The target is a DUF7793 domain-containing protein from a Flavobacteriales bacterium.

Target sequence: MQATKNMNNQELFFSDVTLWEEDGVISFSFEENTIIDAELVYQLCDEFSSFEKSQTKKSVLLNLDGVTGVTLEGLCLLNQKLDGVSNRKAVLVNNENTDIIGRVFVNSIKHNQPTKVFKSALEANAWMN

Starting binder: MKRLYVLSDDPDEVYELLREKGVEAEKATEGIIKAPLPDDKAEEYVELIRKRFPDALIVVEDA

All structures and outcomes here are computed rather than measured, so experiments could disagree.

## Variant 1: E61W

Binder E61 lies against target R103 and forms a salt bridge with it. What is the predicted binding outcome of E61W?

A large reduction. Tryptophan still touches R103 but cannot pair with its charge, which probably explains the loss. Hydrogen bonds from binder Y5 and E30 also disappear.

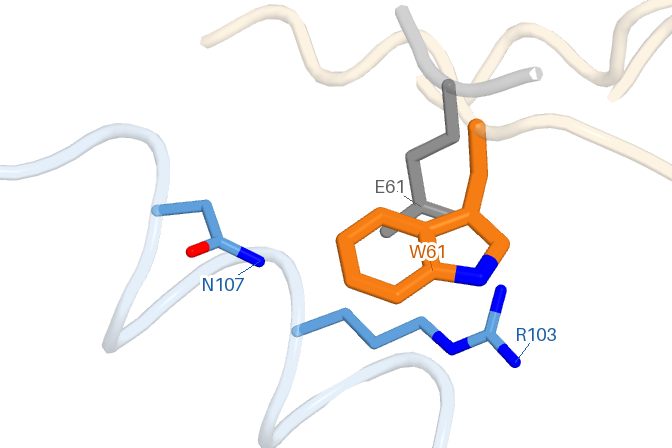
E61W near target R103 and N107, with the old side chain gray, the new one orange and target residues blue. The close-ups each come from a single predicted structure, whose polar contacts are dashed; the discussion ignores those that don't recur across predictions.

## Variant 2: E30V/L57V

Binder E30 touches target I35 and pairs backbones with T68 and V70, while binder L57 contacts target L72, S108 and I109. How does E30V/L57V alter the modelled interaction?

It is greatly diminished. V30 keeps only the V70 bond, and V57 loses I109. The branched valines may fit poorly, but neither can be blamed individually.

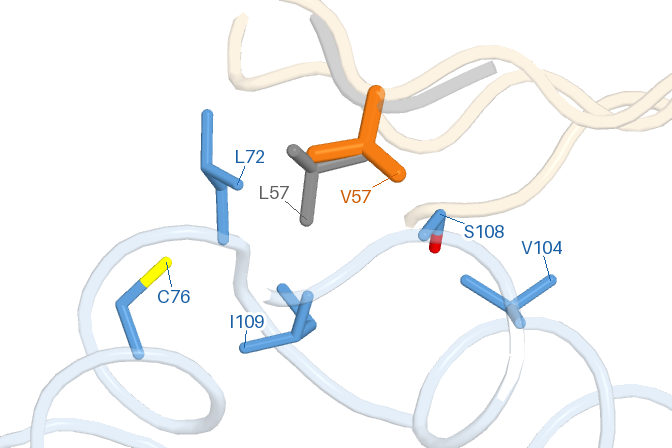
L57V beside target L72, S108 and I109.

## Variant 3: L57M

Binder L57 sits on the fourth strand against target L72, S108 and I109. Would L57M strengthen predicted binding?

No, it would weaken it. Methionine touches the same residues, so the contacts leave this loss unexplained.

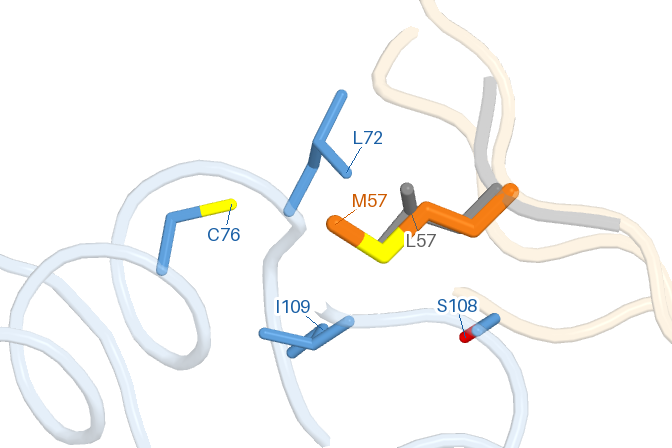
L57M with target L72, C76, S108 and I109.

## Variant 4: L7M

Binder L7, on the first strand, nestles among target V70, T71, L72, L75 and V104. What does L7M do to predicted affinity?

It reduces it sharply. Only the T71 contact is lost, but this largely hydrophobic patch may prefer leucine's branched shape to flexible methionine.

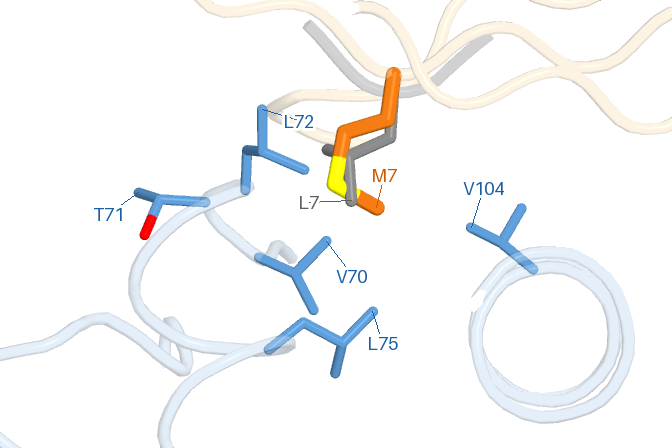
L7M among target V70, T71, L72, L75 and V104.

## Variant 5: L7R/E30R

Binder L7 occupies that hydrophobic patch, and binder E30 meets target I35, T68 and V70. How does L7R/E30R compare with the current lead in computed affinity?

It falls far short, and no reliable bound arrangement emerges. Burying a charge at position 7 is a plausible cause, though this pair does not isolate it.

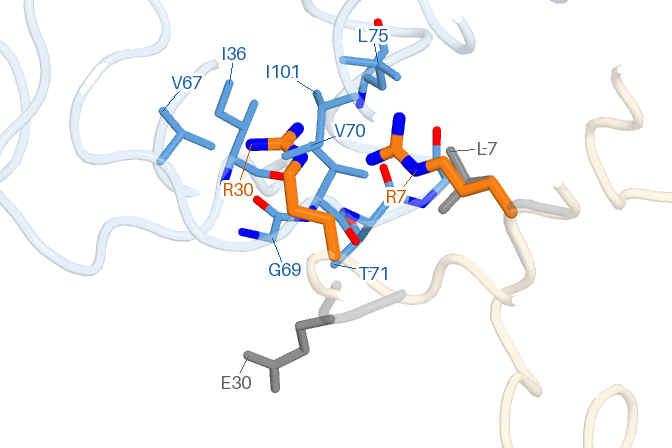
L7R/E30R laid onto the earlier design's pose, near target V70, L72 and L75.

## Variant 6: K34E

Binder K34, on the third strand, forms a salt bridge with target E96. Is K34E favorable or unfavorable for predicted binding?

Neither; it looks neutral and is not kept. The bridge disappears and E34 only grazes target I100, suggesting that this charge pair contributes little.

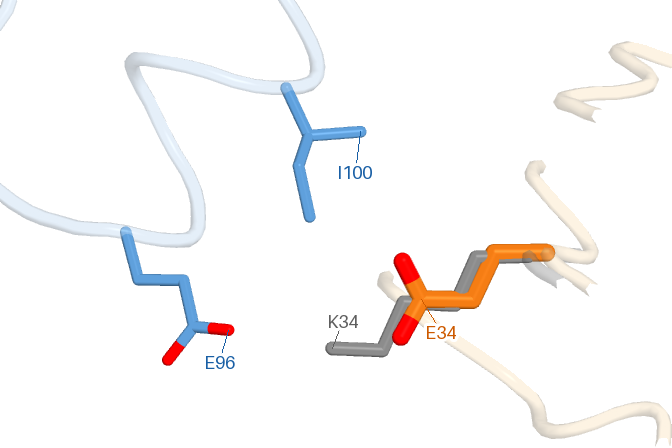
K34E near target E96 and I100.

## Variant 7: L57A

Binder L57 rests on target L72, S108 and I109. What is the expected binding outcome of L57A?

No meaningful shift, so the current lead stays. Alanine retains only S108. Binder L7 and E30 also lose contacts, while Y5 gains target V104. A bulky side chain at 57 appears dispensable.

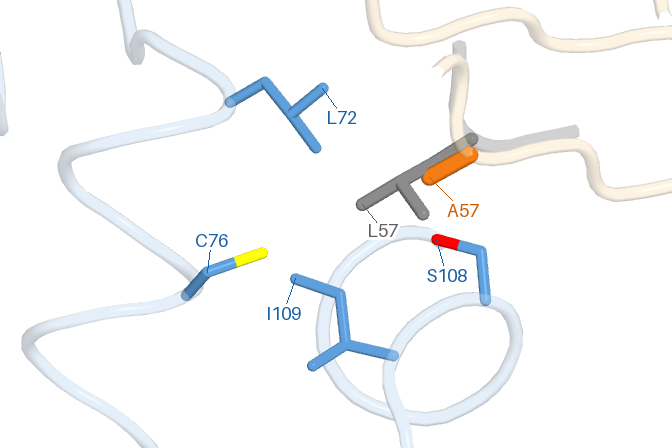
L57A beside target L72, S108 and I109.

## Variant 8: Y5R/I32T

Binder Y5 touches target I100 and hydrogen-bonds to R103, while binder I32 sits among target V70, I100, I101 and V104. How does Y5R/I32T change the predicted interaction?

It is severely diminished, and the binder has no dependable placement. Both edits put more polar groups against a hydrophobic surface, so either could be responsible.

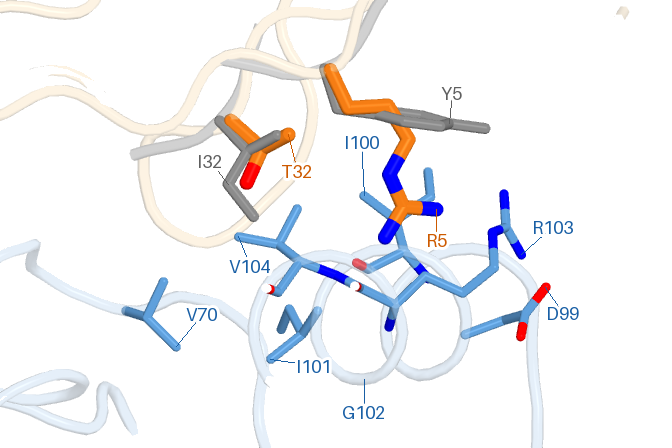
Y5R/I32T laid onto the earlier design's pose, near target V70, I100, R103 and V104.

## Variant 9: L57A/E61D

Binder L57 contacts target L72, S108 and I109, and binder E61 pairs with target R103. Would L57A/E61D make modelled binding stronger?

No, weaker. A57 touches only S108, and D61 keeps the salt bridge but no longer lies against R103. Since L57A alone is neutral, the shorter aspartate is the likely cause.

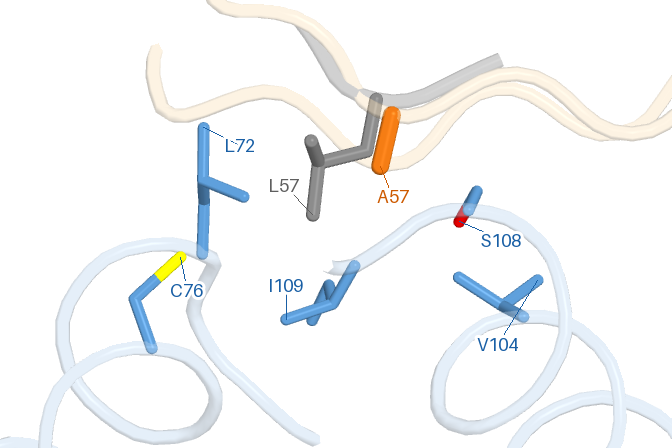
L57A with target L72, V104, S108 and I109.

## Variant 10: T29V

Binder T29, on the second strand, hydrogen-bonds to the backbone of target T68 and touches I101. What does T29V do to computed affinity?

It raises it, and T29V is carried forward in the current lead. Valine gives up the hydrogen bond but contacts target N97, I100 and I101. Binder Y5 gains target V104 and loses its R103 bond, and binder E30 loses its T68 bond. Replacing a hydroxyl with a methyl probably suits the neighboring isoleucines enough to outweigh those losses.

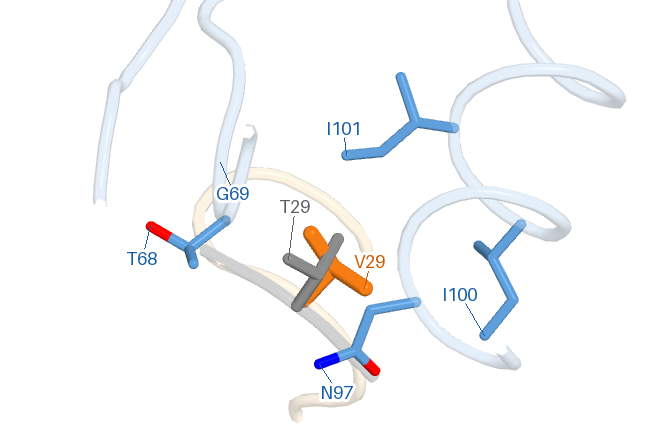
T29V among target T68, N97, I100 and I101.

## Variant 11: Y5L/V29H

Binder Y5 now touches target I100 and V104, and binder V29 meets target N97, I100 and I101. How does Y5L/V29H compare with the current lead in predicted affinity?

It is far behind. L5 keeps both partners, while H29 hydrogen-bonds to N97 but leaves the isoleucines. That lost hydrophobic contact may matter, as may the missing tyrosine ring.

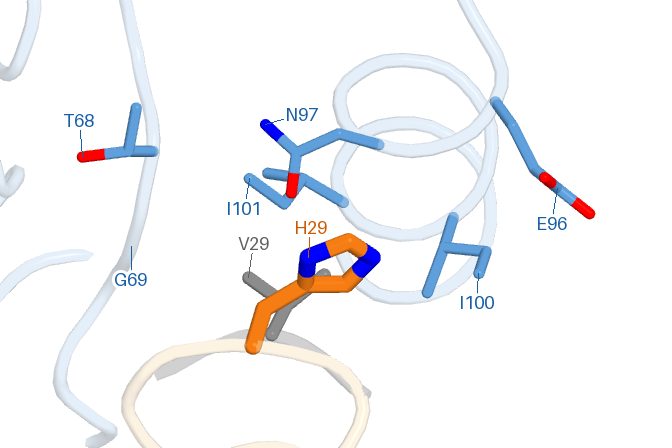
V29H near target N97, I100 and I101.

## Variant 12: K21E

Binder K21, in the first helix, makes no lasting contact with the target. Is K21E expected to help or hurt binding?

Neither, and it is not retained. Glutamate also stays off the target, which presumably makes the charge reversal harmless.

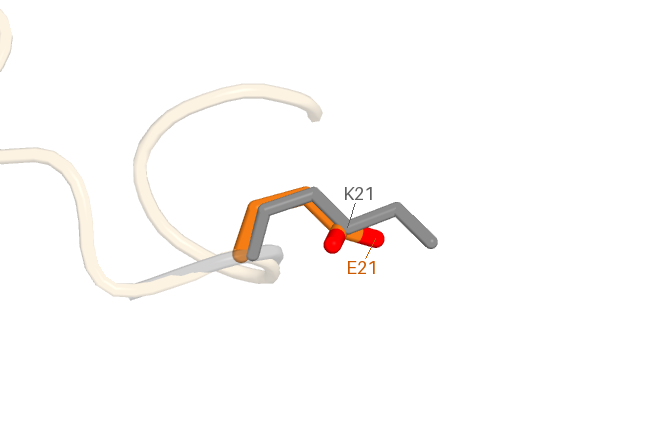
K21E, with no target residue close enough to draw.

## Variant 13: E30R

Binder E30, in a loop, touches target I35 and pairs backbones with V70. What is the computed binding outcome of E30R?

No appreciable change, and the current lead keeps E30. Arginine preserves both contacts, suggesting that a long side chain and the backbone bond matter more here than charge.

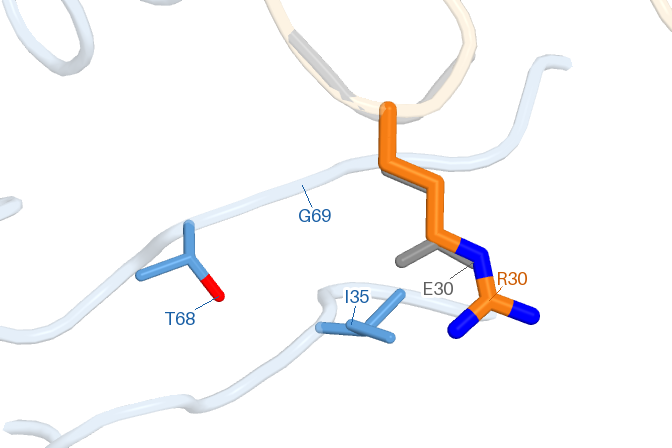
E30R beside target I35, T68 and G69.

## Variant 14: V29R

Binder V29 rests against target N97, I100 and I101. How does V29R alter the modelled interaction?

It is greatly weakened, with no convincing bound position. A long, charged arginine probably cannot fit where compact valine meets the isoleucines.

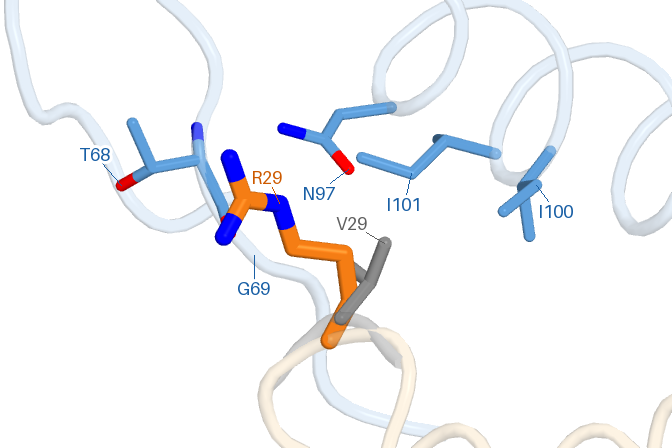
V29R near target T68, N97, I100 and I101.

## Variant 15: E30R/L57G

Binder E30 meets target I35 and V70, while binder L57 meets target L72, S108 and I109. Would E30R/L57G strengthen predicted binding?

Yes, and both edits join the current lead. R30 keeps the same contacts, while G57 only brushes L72 and S108. Binder L7 trades target V70 and T71 for I109, binder D9 hydrogen-bonds to the L72 backbone, and binder Y5 regains its bond to target R103. Because E30R alone is neutral, the gain points to L57G, alone or in combination. Removing the side chain may let nearby residues settle differently.

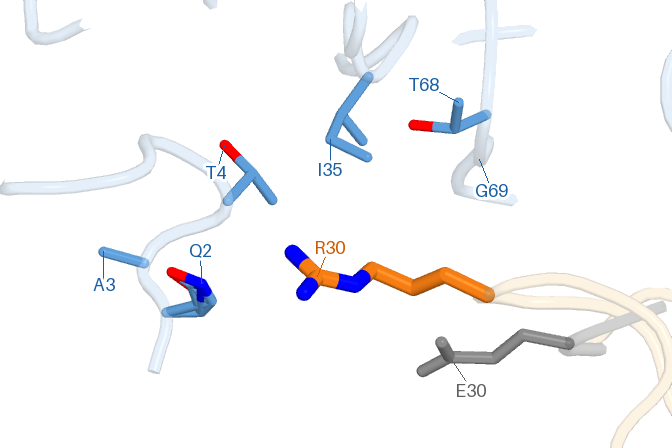
E30R with target Q2, A3, T4, I35 and T68.

## Variant 16: A28P

Binder A28, on the second strand, just skims target N97 and I100. What does A28P do to expected affinity?

It leaves it about the same and is not adopted. Proline rests more fully on I100, but that extra contact apparently adds little.

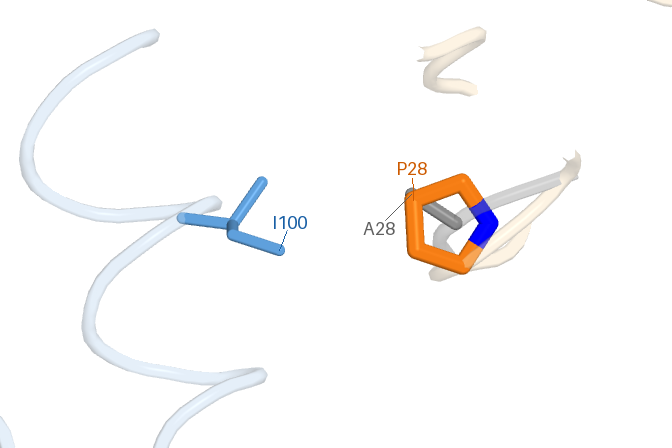
A28P beside target I100.

## Variant 17: E47D/D55E

Binder E47, in the second helix, has no consistent target partner, and loop residue D55 grazes target L72. How does E47D/D55E compare with the current lead in modelled affinity?

It matches closely, and neither edit is kept. Contacts and charges are unchanged, as seems reasonable for conservative edits outside the main interface.

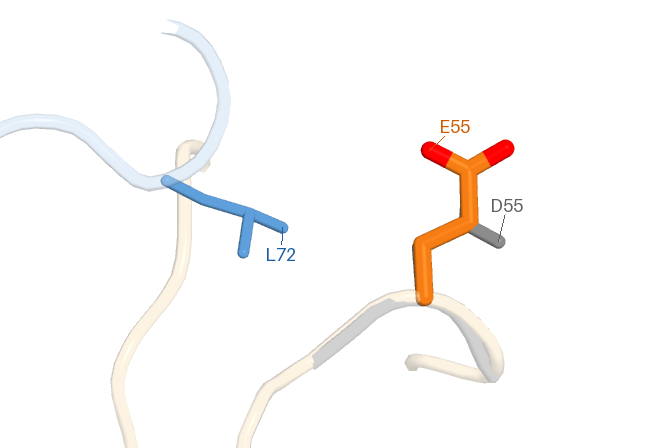
D55E near target L72.

## Variant 18: L7V/I32K

Binder L7 contacts target L72, L75, V104 and I109, and binder I32 contacts target V70, I100, I101 and V104. Is L7V/I32K favorable or unfavorable for predicted binding?

Strongly unfavorable, with no trustworthy complex. Lysine would bring charge into a hydrophobic cluster and valine would shorten the reach of position 7, but their effects cannot be separated.

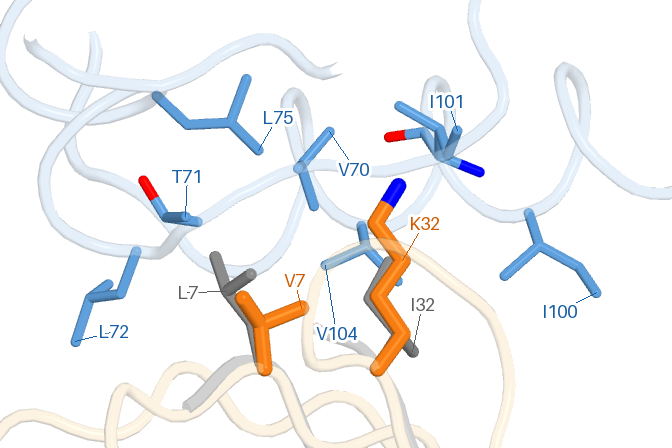
L7V/I32K laid onto the earlier design's pose, near target V70, L72, I100 and V104.

## The final design

The best design carries T29V/E30R/L57G and is predicted to bind far better than the starting binder, with a confidently modelled interface.

Final binder: MKRLYVLSDDPDEVYELLREKGVEAEKAVRGIIKAPLPDDKAEEYVELIRKRFPDAGIVVEDA

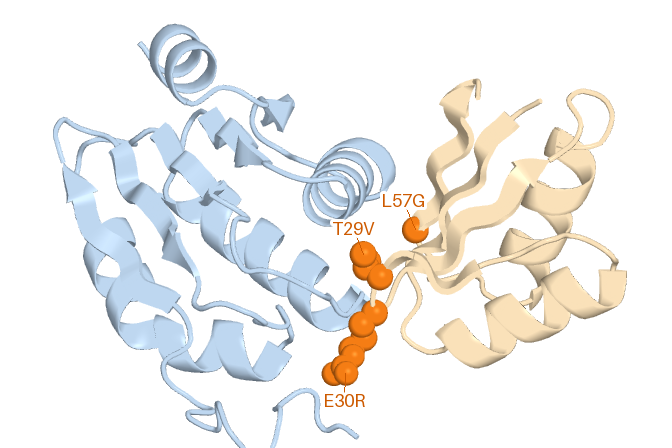
The final complex, with the target pale blue, the binder pale orange and side chains that differ from the start as orange spheres.

## What this target wants

The predictions favor a hydrophobic binder face, with L7, V29, I32 and V59 covering target V70, L72, L75, I100, I101, V104 and I109. Leucine is preferred at 7 and compact valine at 29. Support for Y5 and I32 is less direct because they change only alongside other edits, and V59 is untested.

Around this core, binder Y5 and E61 engage target R103, with glutamate apparently supplying both the charge and the reach. Binder D9 hydrogen-bonds to the backbone of target L72 and E73. Binder position 30 pairs backbones with target V70 and accepts glutamate or arginine. Position 57 needs no bulk and does best as glycine alongside R30.

The predictions argue against methionine at 7 or 57, tryptophan or probably aspartate at 61, and charged side chains in the hydrophobic face. The edits tried at 21, 28, 34, 47 and 55 make little predicted difference.